The target is the secondary thiamine-phosphate synthase enzyme from Halobacteria.

Target sequence: MSGSFTVETDHGVSVTDVTDLVTERVPDNVEDGICTVHVPHTTAGVTINEAESGLLADVETILSTLVSDDQAYRHDEIDDNATAHLRSMLLGSSVSVPITDGHLDLGTWQSILFFDGDGPRRRTVTVAIVGDS

Starting antibody, heavy-chain and light-chain variable domains, each numbered sequentially from its own first residue: VH: QVQLVESGGGLIQPGGSLRLSCAVSGFKVYKRSMTWVRQAPGKGLEWVSVIRTTGQTLYADSVVGRFTISRDNSKNTLYLQMNSLRAEDTAVYYCASVDVSLDTLFAFGYWGQGTLVTVSS VL: DIQMTQSPSTLSASVGDRVTITCRASQSISSYLAWYQQKPGKAPKLLIYDASKLASGVPSRFSGSGSGTEFTLTISSLQPDDFATYYCQQYYSSEALTFGQGTKVDIK

Backbone model:
Amino acid sequence: MSGSFTVETDHGVSVTDVTDLVTERVPDNVEDGICTVHVPHTTAGVTINEAESGLLADVETILSTLVSDDQAYRHDEIDDNATAHLRSMLLGSSVSVPITDGHLDLGTWQSILFFDGDGPRRRTVTVAIVGDS
Amino acid sequence: QVQLVESGGGLIQPGGSLRLSCAVSGFKVYKRSMTWVRQAPGKGLEWVSVIRTTGQTLYADSVVGRFTISRDNSKNTLYLQMNSLRAEDTAVYYCASVDVSLDTLFAFGYWGQGTLVTVSS
Amino acid sequence: DIQMTQSPSTLSASVGDRVTITCRASQSISSYLAWYQQKPGKAPKLLIYDASKLASGVPSRFSGSGSGTEFTLTISSLQPDDFATYYCQQYYSSEALTFGQGTKVDIK
Repeated sequence: MSGSFTVETDHGVSVTDVTDLVTERVPDNVEDGICTVHVPHTTAGVTINEAESGLLADVETILSTLVSDDQAYRHDEIDDNATAHLRSMLLGSSVSVPITDGHLDLGTWQSILFFDGDGPRRRTVTVAIVGDS
Repeated sequence: QVQLVESGGGLIQPGGSLRLSCAVSGFKVYKRSMTWVRQAPGKGLEWVSVIRTTGQTLYADSVVGRFTISRDNSKNTLYLQMNSLRAEDTAVYYCASVDVSLDTLFAFGYWGQGTLVTVSS
Repeated sequence: DIQMTQSPSTLSASVGDRVTITCRASQSISSYLAWYQQKPGKAPKLLIYDASKLASGVPSRFSGSGSGTEFTLTISSLQPDDFATYYCQQYYSSEALTFGQGTKVDIK
């Protein structure tokens, strides 16, 4: 089973808590299984951590430190977004979460975080469900 | 058809306790973040609390330590336990949720009718 | 907490007027802003979400714009039904949602 949703991002880099959007895509009749969240974009990514506003700002800061805007990148010879690709690679494009008793098996402080490295964009996020009741 | 119906409001003395309920129809209460918002008479809207789908609870500074948000999934009901009530807590209390057809996070498309809590000596 | 400041606090306008209400955030909230209409004795009604998207069933004379720290709600041609109080709300921080203080629109 699969569904999708769209995140429309503002200019630049952003991190969005998409946990509720993913949870809505878990069908009501699935009791146990696996939920895979996949970002089919090379300049966006997904991870699981706490959706605390200071931490989300720190993610943007550390990605900018690790992948500096002030460096020359070979990919920029053909596009103007090498940093977005590289930052997205550091986070990854998919996460998987168990479904137990009809709930995503996330810890109380875990959120599914969507990263966009090259906004503004209209980004599709895929939610694939494997399981049965 | 989504419906949110609050109940449990009334007149209470300062220092008292009251539990509000929000009966949820049209979706499972645990499938969305559920929120309480209040409005003092003649004043604006103030966020009070949220319970996230993960069970995480968050509170406004004005109520933290005194109010407890919870849900009962078997009754499909959201609760707000209010302790150590103060005159400043006098308000209409609303429960609210996101309209999932809009693919948005915490823009509230569904609201209950509200229940009035009056804290007066 | 992210503070939301609306202006003006009240306004009077005639039917047919273009009305603009502004909302300023104390820090960038991207486009995570909603606008609500509230009539006396009623629950708020969502008008605009994600700064500029029109909620279902809302008349097209309502529009929203802005991103970052400055946002506008515009009523292109004020109607008698638009006499209400309007609130902005940020949801950039899931930890502490905040509303503007409200703008009351009185029809002359």

Every structure here is computed, and the effect of every swap is inferred from how a structure-prediction model rates the resulting interface; nothing has been measured.

## Trial 1: heavy-chain Y30K and D103G

Trial 1 makes two heavy-chain swaps, Y30K in CDR-H1 and D103G in CDR-H3, and the result is a predicted loss. Y30 rests its aromatic ring against target H103, while D103 forms a salt bridge with target R25. After the swaps, K30 has no lasting contact with the target, and G103, which has no side chain, only grazes T6 and L21. Giving up two contacts at once plausibly explains the loss, though the pair cannot show which matters more. The starting design remains the running best.

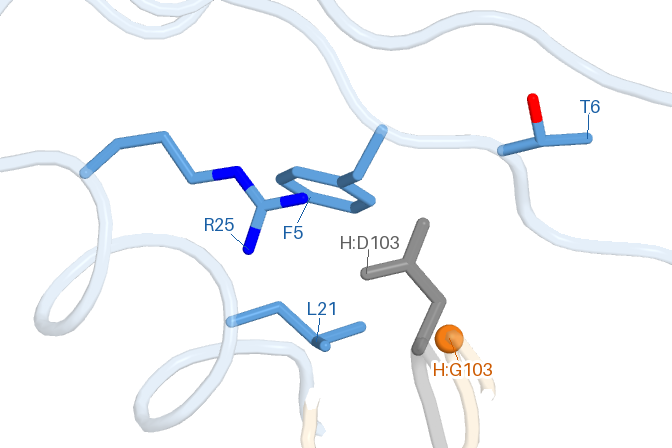
Heavy-chain D103G near target residues F5, T6, L21 and R25, with the old side chain in gray, the new one in orange and the target's residues in blue. Here and below, any dashes link polar atoms that lie close in one sampled model; the text goes by what most predictions agree on, which may be fewer bonds.

## Trial 2: heavy-chain T53Q and light-chain E95N

Here heavy-chain T53Q, in CDR-H2, is combined with light-chain E95N, in CDR-L3. A large predicted loss follows, and neither swap is kept. In the running best, T53 is a small residue packed against target T23. E95 lies against target E52, even though both carry negative charge. The model does not settle on a trustworthy placement for the variant, so its new contacts cannot be read. Removing a like-charge pair might be expected to help, so the known contacts do not explain the size of this loss.

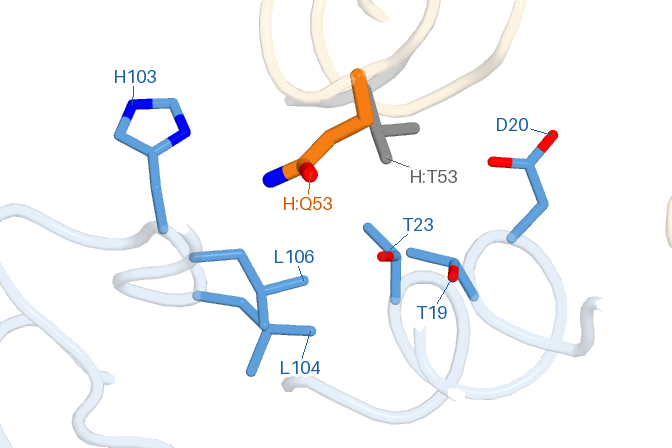
Heavy-chain T53Q near target residues T19, D20, T23 and H103.

## Trial 3: heavy-chain K31H and light-chain S30T

Trial 3 tests heavy-chain K31H in CDR-H1 with light-chain S30T in CDR-L1: a large predicted loss, leaving the running best as it was. K31 does several jobs at once. It packs against target T23, its side chain hydrogen-bonds to the backbone of V26, and its positive charge pairs with D28. S30 has a smaller role, resting on target D10. The variant's placement is too uncertain to show what replaces these contacts. Histidine is shorter than lysine and mostly uncharged at neutral pH, so it probably holds D28 less well, but S30T could also contribute.

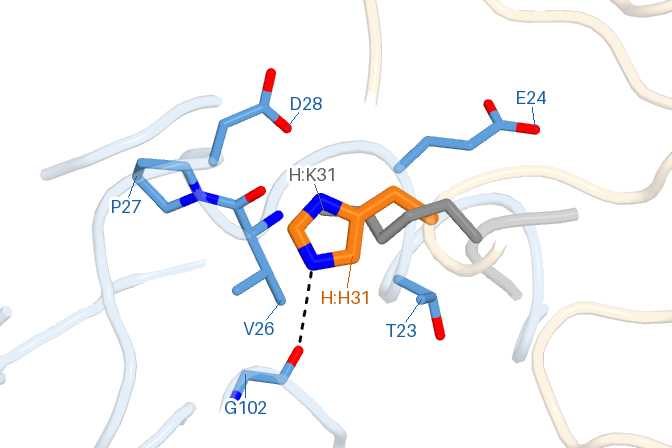
Heavy-chain K31H near target residues T23, E24, V26 and D28.

## Trial 4: heavy-chain Y30A and light-chain K53H

Heavy-chain Y30A and light-chain K53H, the latter in CDR-L2, are tried together and bring no clear predicted change, so the running best stands. A30 loses the contact Y30 had with target H103. K53 packs against target E8 and forms a salt bridge with it; H53 still packs there and makes a hydrogen bond instead. Elsewhere, heavy-chain D103 gains packing on F5 and a hydrogen bond to the backbone of T6, and L105 gains packing on T16. These additions may offset what is lost, which would fit the even result.

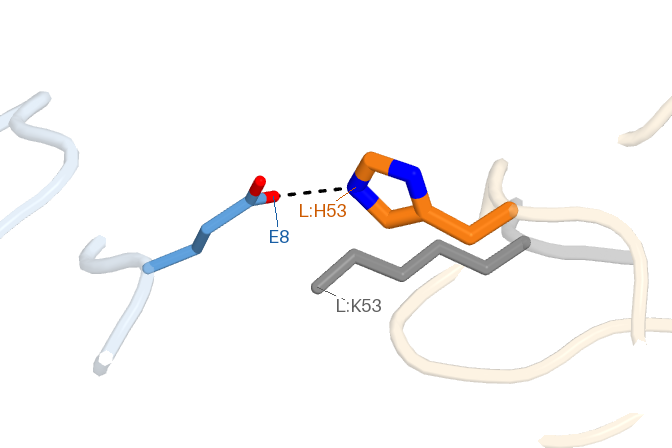
Light-chain K53H beside target residue E8.

## Trial 5: heavy-chain R52Q and T104S

Two heavy-chain swaps, R52Q in CDR-H2 and T104S in CDR-H3, produce a large predicted loss and are set aside. R52 forms a salt bridge with target D17 and a hydrogen bond with S111, whereas T104 only grazes L21. No reliable placement emerges for the variant. Glutamine is polar but uncharged, so it cannot form the salt bridge with D17. That is a likely reason for the loss, although T104S is present too.

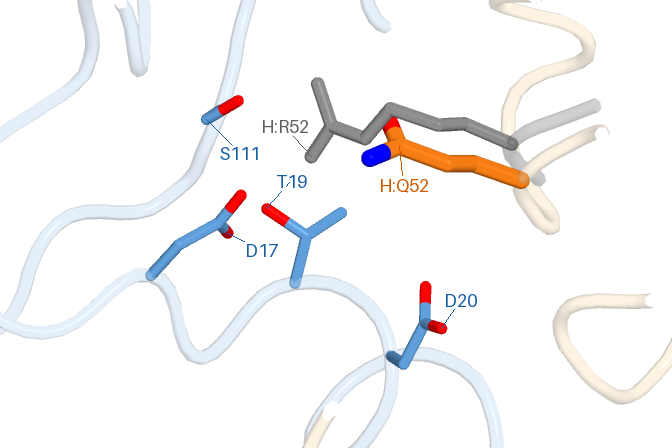
Heavy-chain R52Q near target residues D17, T19, D20 and S111, with the variant laid onto the earlier design's pose.

## Trial 6: heavy-chain T53Y and V100N, light-chain S30D and S94T

Trial 6 groups four swaps: heavy-chain T53Y and V100N with light-chain S30D and S94T. Together they give a large predicted loss, and the running best does not change. Beforehand, T53 packs on target T23, V100 in CDR-H3 packs on E24, light-chain S30 packs on D10, and S94 in CDR-L3 has only a slight contact with A51. The variant has no dependable placement. One plausible contributor is S30D, which would put a negative charge near the negative D10, but with four changes at once no single swap can be blamed.

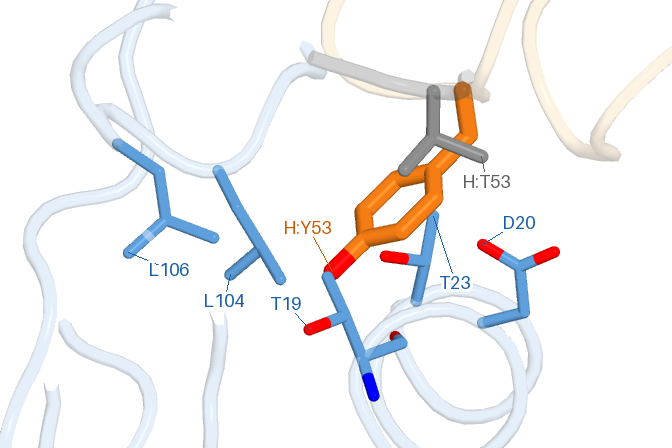
Heavy-chain T53Y near target residues T19, D20, T23 and L106, with the variant laid onto the earlier design's pose.

## Trial 7: heavy-chain G55D and F106G

The swaps in trial 7 are heavy-chain G55D in CDR-H2 and F106G in CDR-H3. They yield a predicted gain, and the design carrying both becomes the running best. The changed residues themselves do little at the interface: position 55 merely grazes target T108 before and after, and G106 gives up F106's slight contact with D20. The new contacts come from neighbors. R52 adds a side-chain hydrogen bond to the backbone of Q110, and L105 adds packing on T16. The swaps may act indirectly through these loops, but the contacts do not show how.

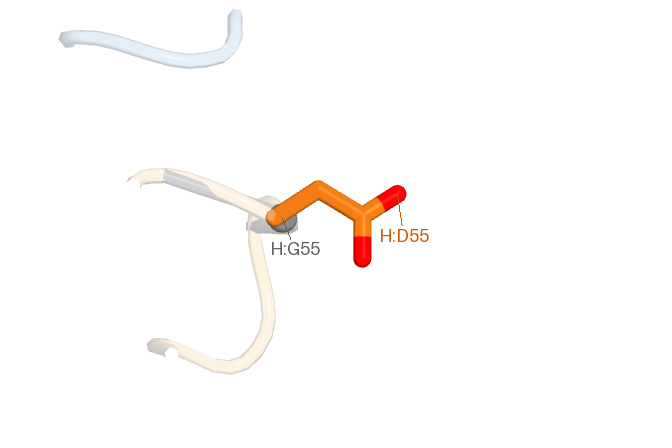
Heavy-chain G55D, with no target residue close enough to be drawn.

## Trial 8: heavy-chain T53S, L105Q and A107S, light-chain S93A

Trial 8 makes three heavy-chain swaps, T53S, L105Q and A107S, and one light-chain swap, S93A. The outcome is a predicted gain, and all four are kept in the new running best. The clearest change is at position 105 in CDR-H3. L105 packs on target T16, V18 and L21; Q105 instead hydrogen-bonds to D17 and to the backbone of D17, T19 and D20, while packing on D17, V18 and D20. A polar side chain plausibly suits this stretch of exposed backbone. S53 makes only slight contacts, position 107 makes no lasting one, and A93 now packs on E52 and S53. Light-chain S31 and Y32 also gain hydrogen bonds, to D10 and to the backbone of V15. The gain belongs to the group, not to Q105 alone.

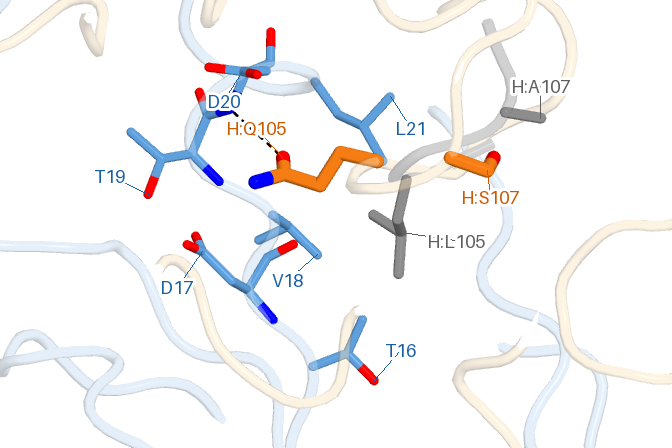
Heavy-chain L105Q and A107S near target residues T16, D17, V18, T19, D20 and L21.

## Trial 9: heavy-chain Q105L and G106F, light-chain Y32K and A96P

Heavy-chain Q105L and G106F restore two starting residues, alongside light-chain Y32K and A96P. The combination is a large predicted loss, and the running best is retained. L105 packs on target D17 but has none of Q105's hydrogen bonds. K32 only grazes T16, where Y32 had packed and hydrogen-bonded. Positions 106 and 96 have no lasting contact either way. Heavy-chain R52 regains its salt bridge with D17 but loses its hydrogen bonds to the backbone of T108 and Q110. Leucine's nonpolar side chain cannot replace the lost hydrogen bonds, a likely contributor among the four swaps.

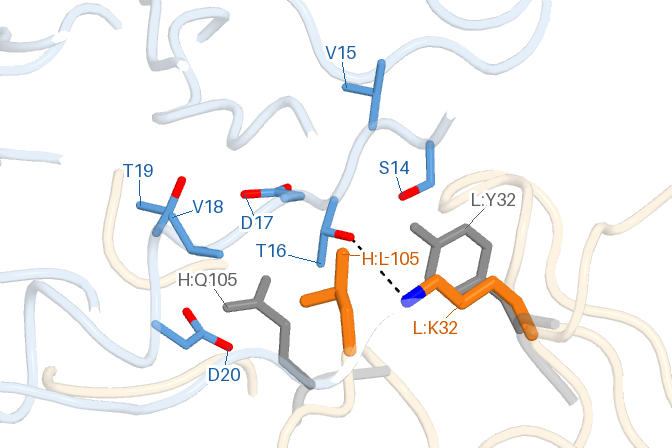
Heavy-chain Q105L and light-chain Y32K near target residues V15, T16, D17, T19 and D20.

## Trial 10: heavy-chain D103T and Q105T

With heavy-chain D103T and Q105T, both in CDR-H3, the model gives a predicted loss, and the running best keeps its aspartate and glutamine. D103 packs on target F5, hydrogen-bonds to the backbone of T6 and forms a salt bridge with R25; T103 only grazes T6, L21 and R25. T105 packs on L21 but makes none of Q105's hydrogen bonds. Threonine is shorter than glutamine and, unlike aspartate, uncharged, which probably explains the weaker contacts. The two positions change together, so their shares cannot be separated.

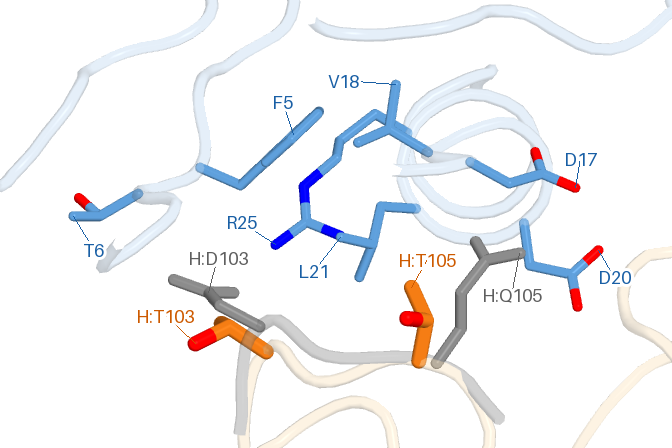
Heavy-chain Q105T and D103T near target residues F5, T6, D17, D20, L21 and R25.

## Trial 11: heavy-chain D103R and light-chain S31P

Trial 11 joins heavy-chain D103R to light-chain S31P, and a large predicted loss results; the running best is unchanged. The first swap reverses the charge facing target R25, so a salt bridge gives way to two positive charges close together, and the contacts with F5 and T6 go as well. P31 still packs on target D10 but loses the hydrogen bond S31 made there, while neighboring S30 gains one. The likely reason is repulsion between R103 and R25, though S31P may add to it.

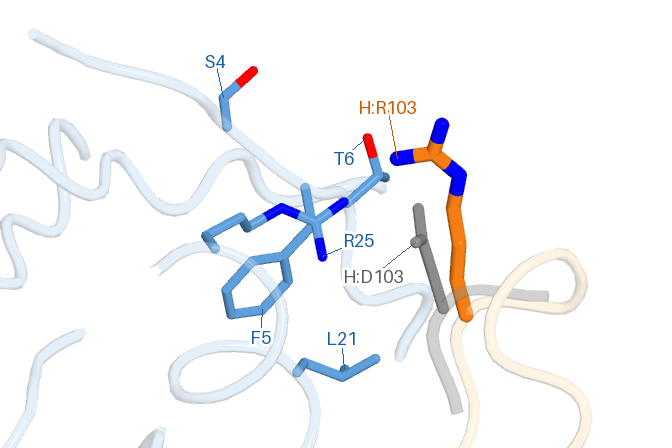
Heavy-chain D103R near target residues F5, T6, L21 and R25.

## Trial 12: heavy-chain R52S and light-chain S31Q

Heavy-chain R52S comes with light-chain S31Q, and the pair is a large predicted loss that leaves the running best in place. In that design, the R52 side chain hydrogen-bonds to S111 and to the backbone of T108 and Q110. Light-chain S31 packs on and hydrogen-bonds to D10. The variant's position is too uncertain to describe new contacts. Serine is far shorter than arginine and uncharged, so it probably cannot span the same set of partners, though S31Q may also matter.

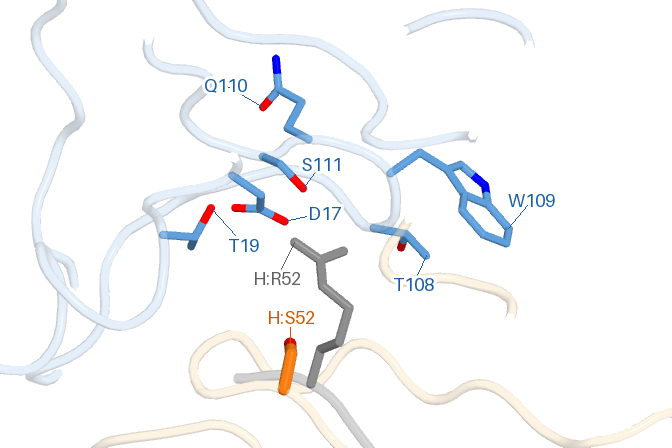
Heavy-chain R52S near target residues D17, T108, Q110 and S111.

## Trial 13: heavy-chain Y30K, D103G and Q105P, light-chain A93S

Four swaps arrive together: heavy-chain Y30K, D103G and Q105P, and light-chain A93S. They bring a large predicted loss, and none is adopted. K30 only grazes target G102 where Y30 had packed on H103, and G103 keeps no more than a slight contact with L21. P105 packs on L21 without Q105's hydrogen bonds, while S93 keeps its packing on S53 but not on E52. Heavy-chain R32, R52 and V100 each lose a contact too. Proline lacks glutamine's polar side chain, so the missing hydrogen bonds probably contribute, but the four effects remain tangled.

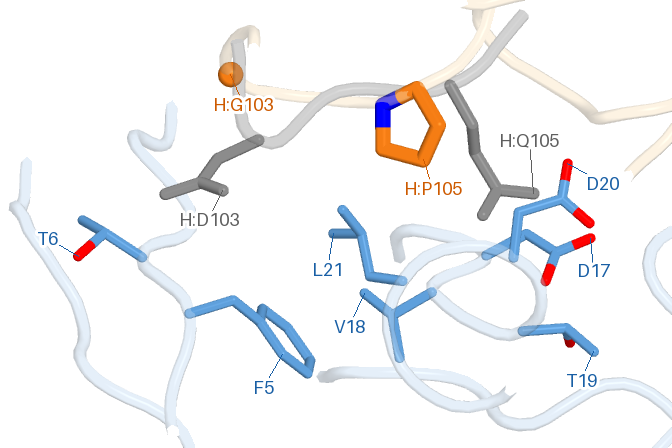
Heavy-chain Q105P and D103G near target residues F5, T6, D17, T19, D20 and L21.

## Trial 14: heavy-chain D103G and light-chain Y32K

This trial pairs heavy-chain D103G with light-chain Y32K and shows no clear predicted change; the running best stays. G103 loses the salt bridge with target R25 and the contacts with F5 and T6, leaving only slight touches on T6 and L21. K32 still packs on and hydrogen-bonds to T16, though the hydrogen bond to the backbone of V15 is gone. Lysine's retained hold on T16 may help explain the small cost. The result also suggests that D103's contacts are not indispensable in this design.

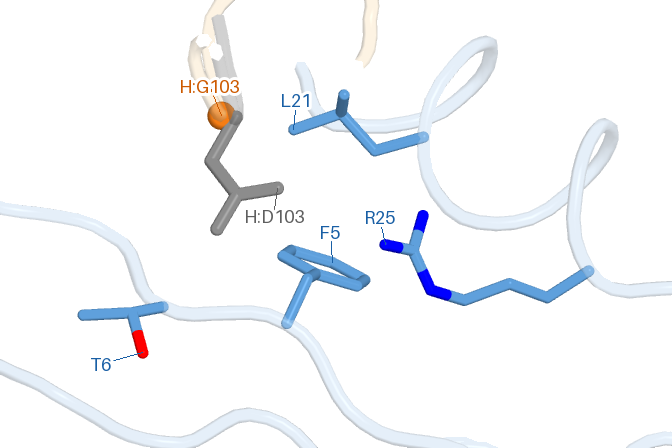
Heavy-chain D103G near target residues F5, T6, L21 and R25.

## Trial 15: light-chain S94W and A96S

Both swaps in trial 15, S94W and A96S, are in light-chain CDR-L3. They give a predicted gain and join the running best. S94 is tied to target A51 by a backbone-to-backbone hydrogen bond and another from its side chain to A51's backbone. W94 keeps a side-chain hydrogen bond to that backbone and adds packing on A51. Position 96 has no lasting contact before or after. Tryptophan's large aromatic surface plausibly suits the small, nonpolar alanine. Heavy-chain Q105 also gains packing on L21, while a few packing contacts are lost elsewhere.

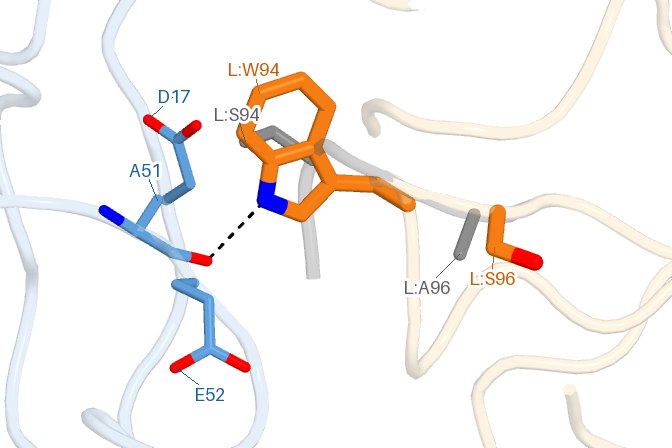
Light-chain S94W and A96S near target residues D17, A51 and E52.

## Trial 16: heavy-chain R52N and light-chain E95N

Heavy-chain R52N and light-chain E95N together cause a large predicted loss, and the running best is unaltered. R52 supplies hydrogen bonds to S111 and to the backbone of T108 and Q110. E95 hydrogen-bonds to S53 and its backbone and packs on E52 despite the like charge. The variant has no trustworthy placement. Asparagine is shorter than arginine and uncharged, so it probably cannot replace R52's contacts, but the share due to E95N is unknown.

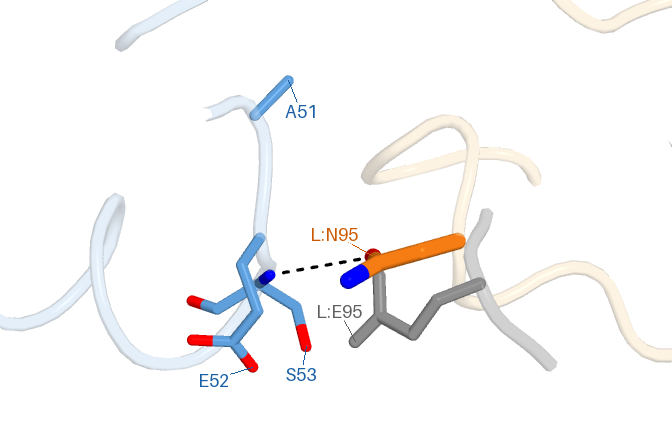
Light-chain E95N near target residues A51, E52 and S53.

## The final design

The overall best is the design from trial 15, a large predicted gain over the start. It carries heavy-chain T53S, G55D, L105Q, F106G and A107S, and light-chain S93A, S94W and A96S.

Final sequence: VH: QVQLVESGGGLIQPGGSLRLSCAVSGFKVYKRSMTWVRQAPGKGLEWVSVIRSTDQTLYADSVVGRFTISRDNSKNTLYLQMNSLRAEDTAVYYCASVDVSLDTQGSFGYWGQGTLVTVSS VL: DIQMTQSPSTLSASVGDRVTITCRASQSISSYLAWYQQKPGKAPKLLIYDASKLASGVPSRFSGSGSGTEFTLTISSLQPDDFATYYCQQYYAWESLTFGQGTKVDIK

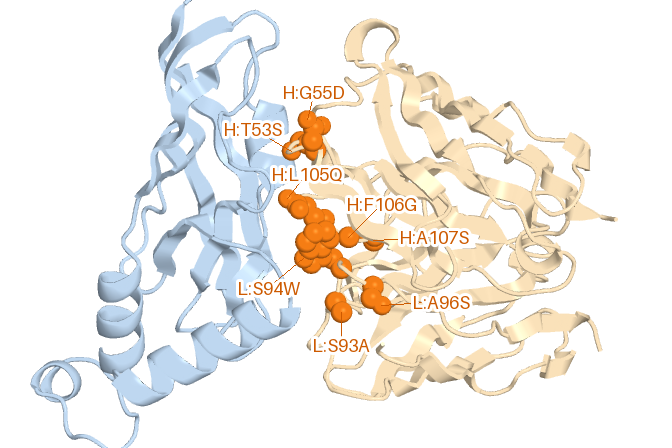
The whole final complex, with the target in pale blue, the binder in pale orange and the side chains that differ from the start as orange spheres.

## What this target wants from a binder

The predictions favor a long, positively charged side chain at heavy-chain 52, facing D17, S111 and the backbone of T108 and Q110. Glutamine, serine and asparagine there all accompany large losses, though always beside another swap. Lysine at heavy-chain 31, near D28, is also favored, on the evidence of one paired trial.

At heavy-chain 105, the predictions favor glutamine, which can hydrogen-bond along D17 to L21. Leucine, threonine and proline all fare worse in its place, each time in company. Heavy-chain 53 appears to prefer a small residue: serine is part of a gain, while glutamine and tyrosine are part of large losses.

Near R25, heavy-chain 103 is best kept free of positive charge. Aspartate makes good contacts there, but glycine can be tolerated. In the light chain, a broad aromatic residue at 94 is favored against A51. Keeping E95 looks prudent, although its value is never isolated. Heavy-chain 30 and light-chain 32 and 53 seem more forgiving, since some swaps there bring no clear change.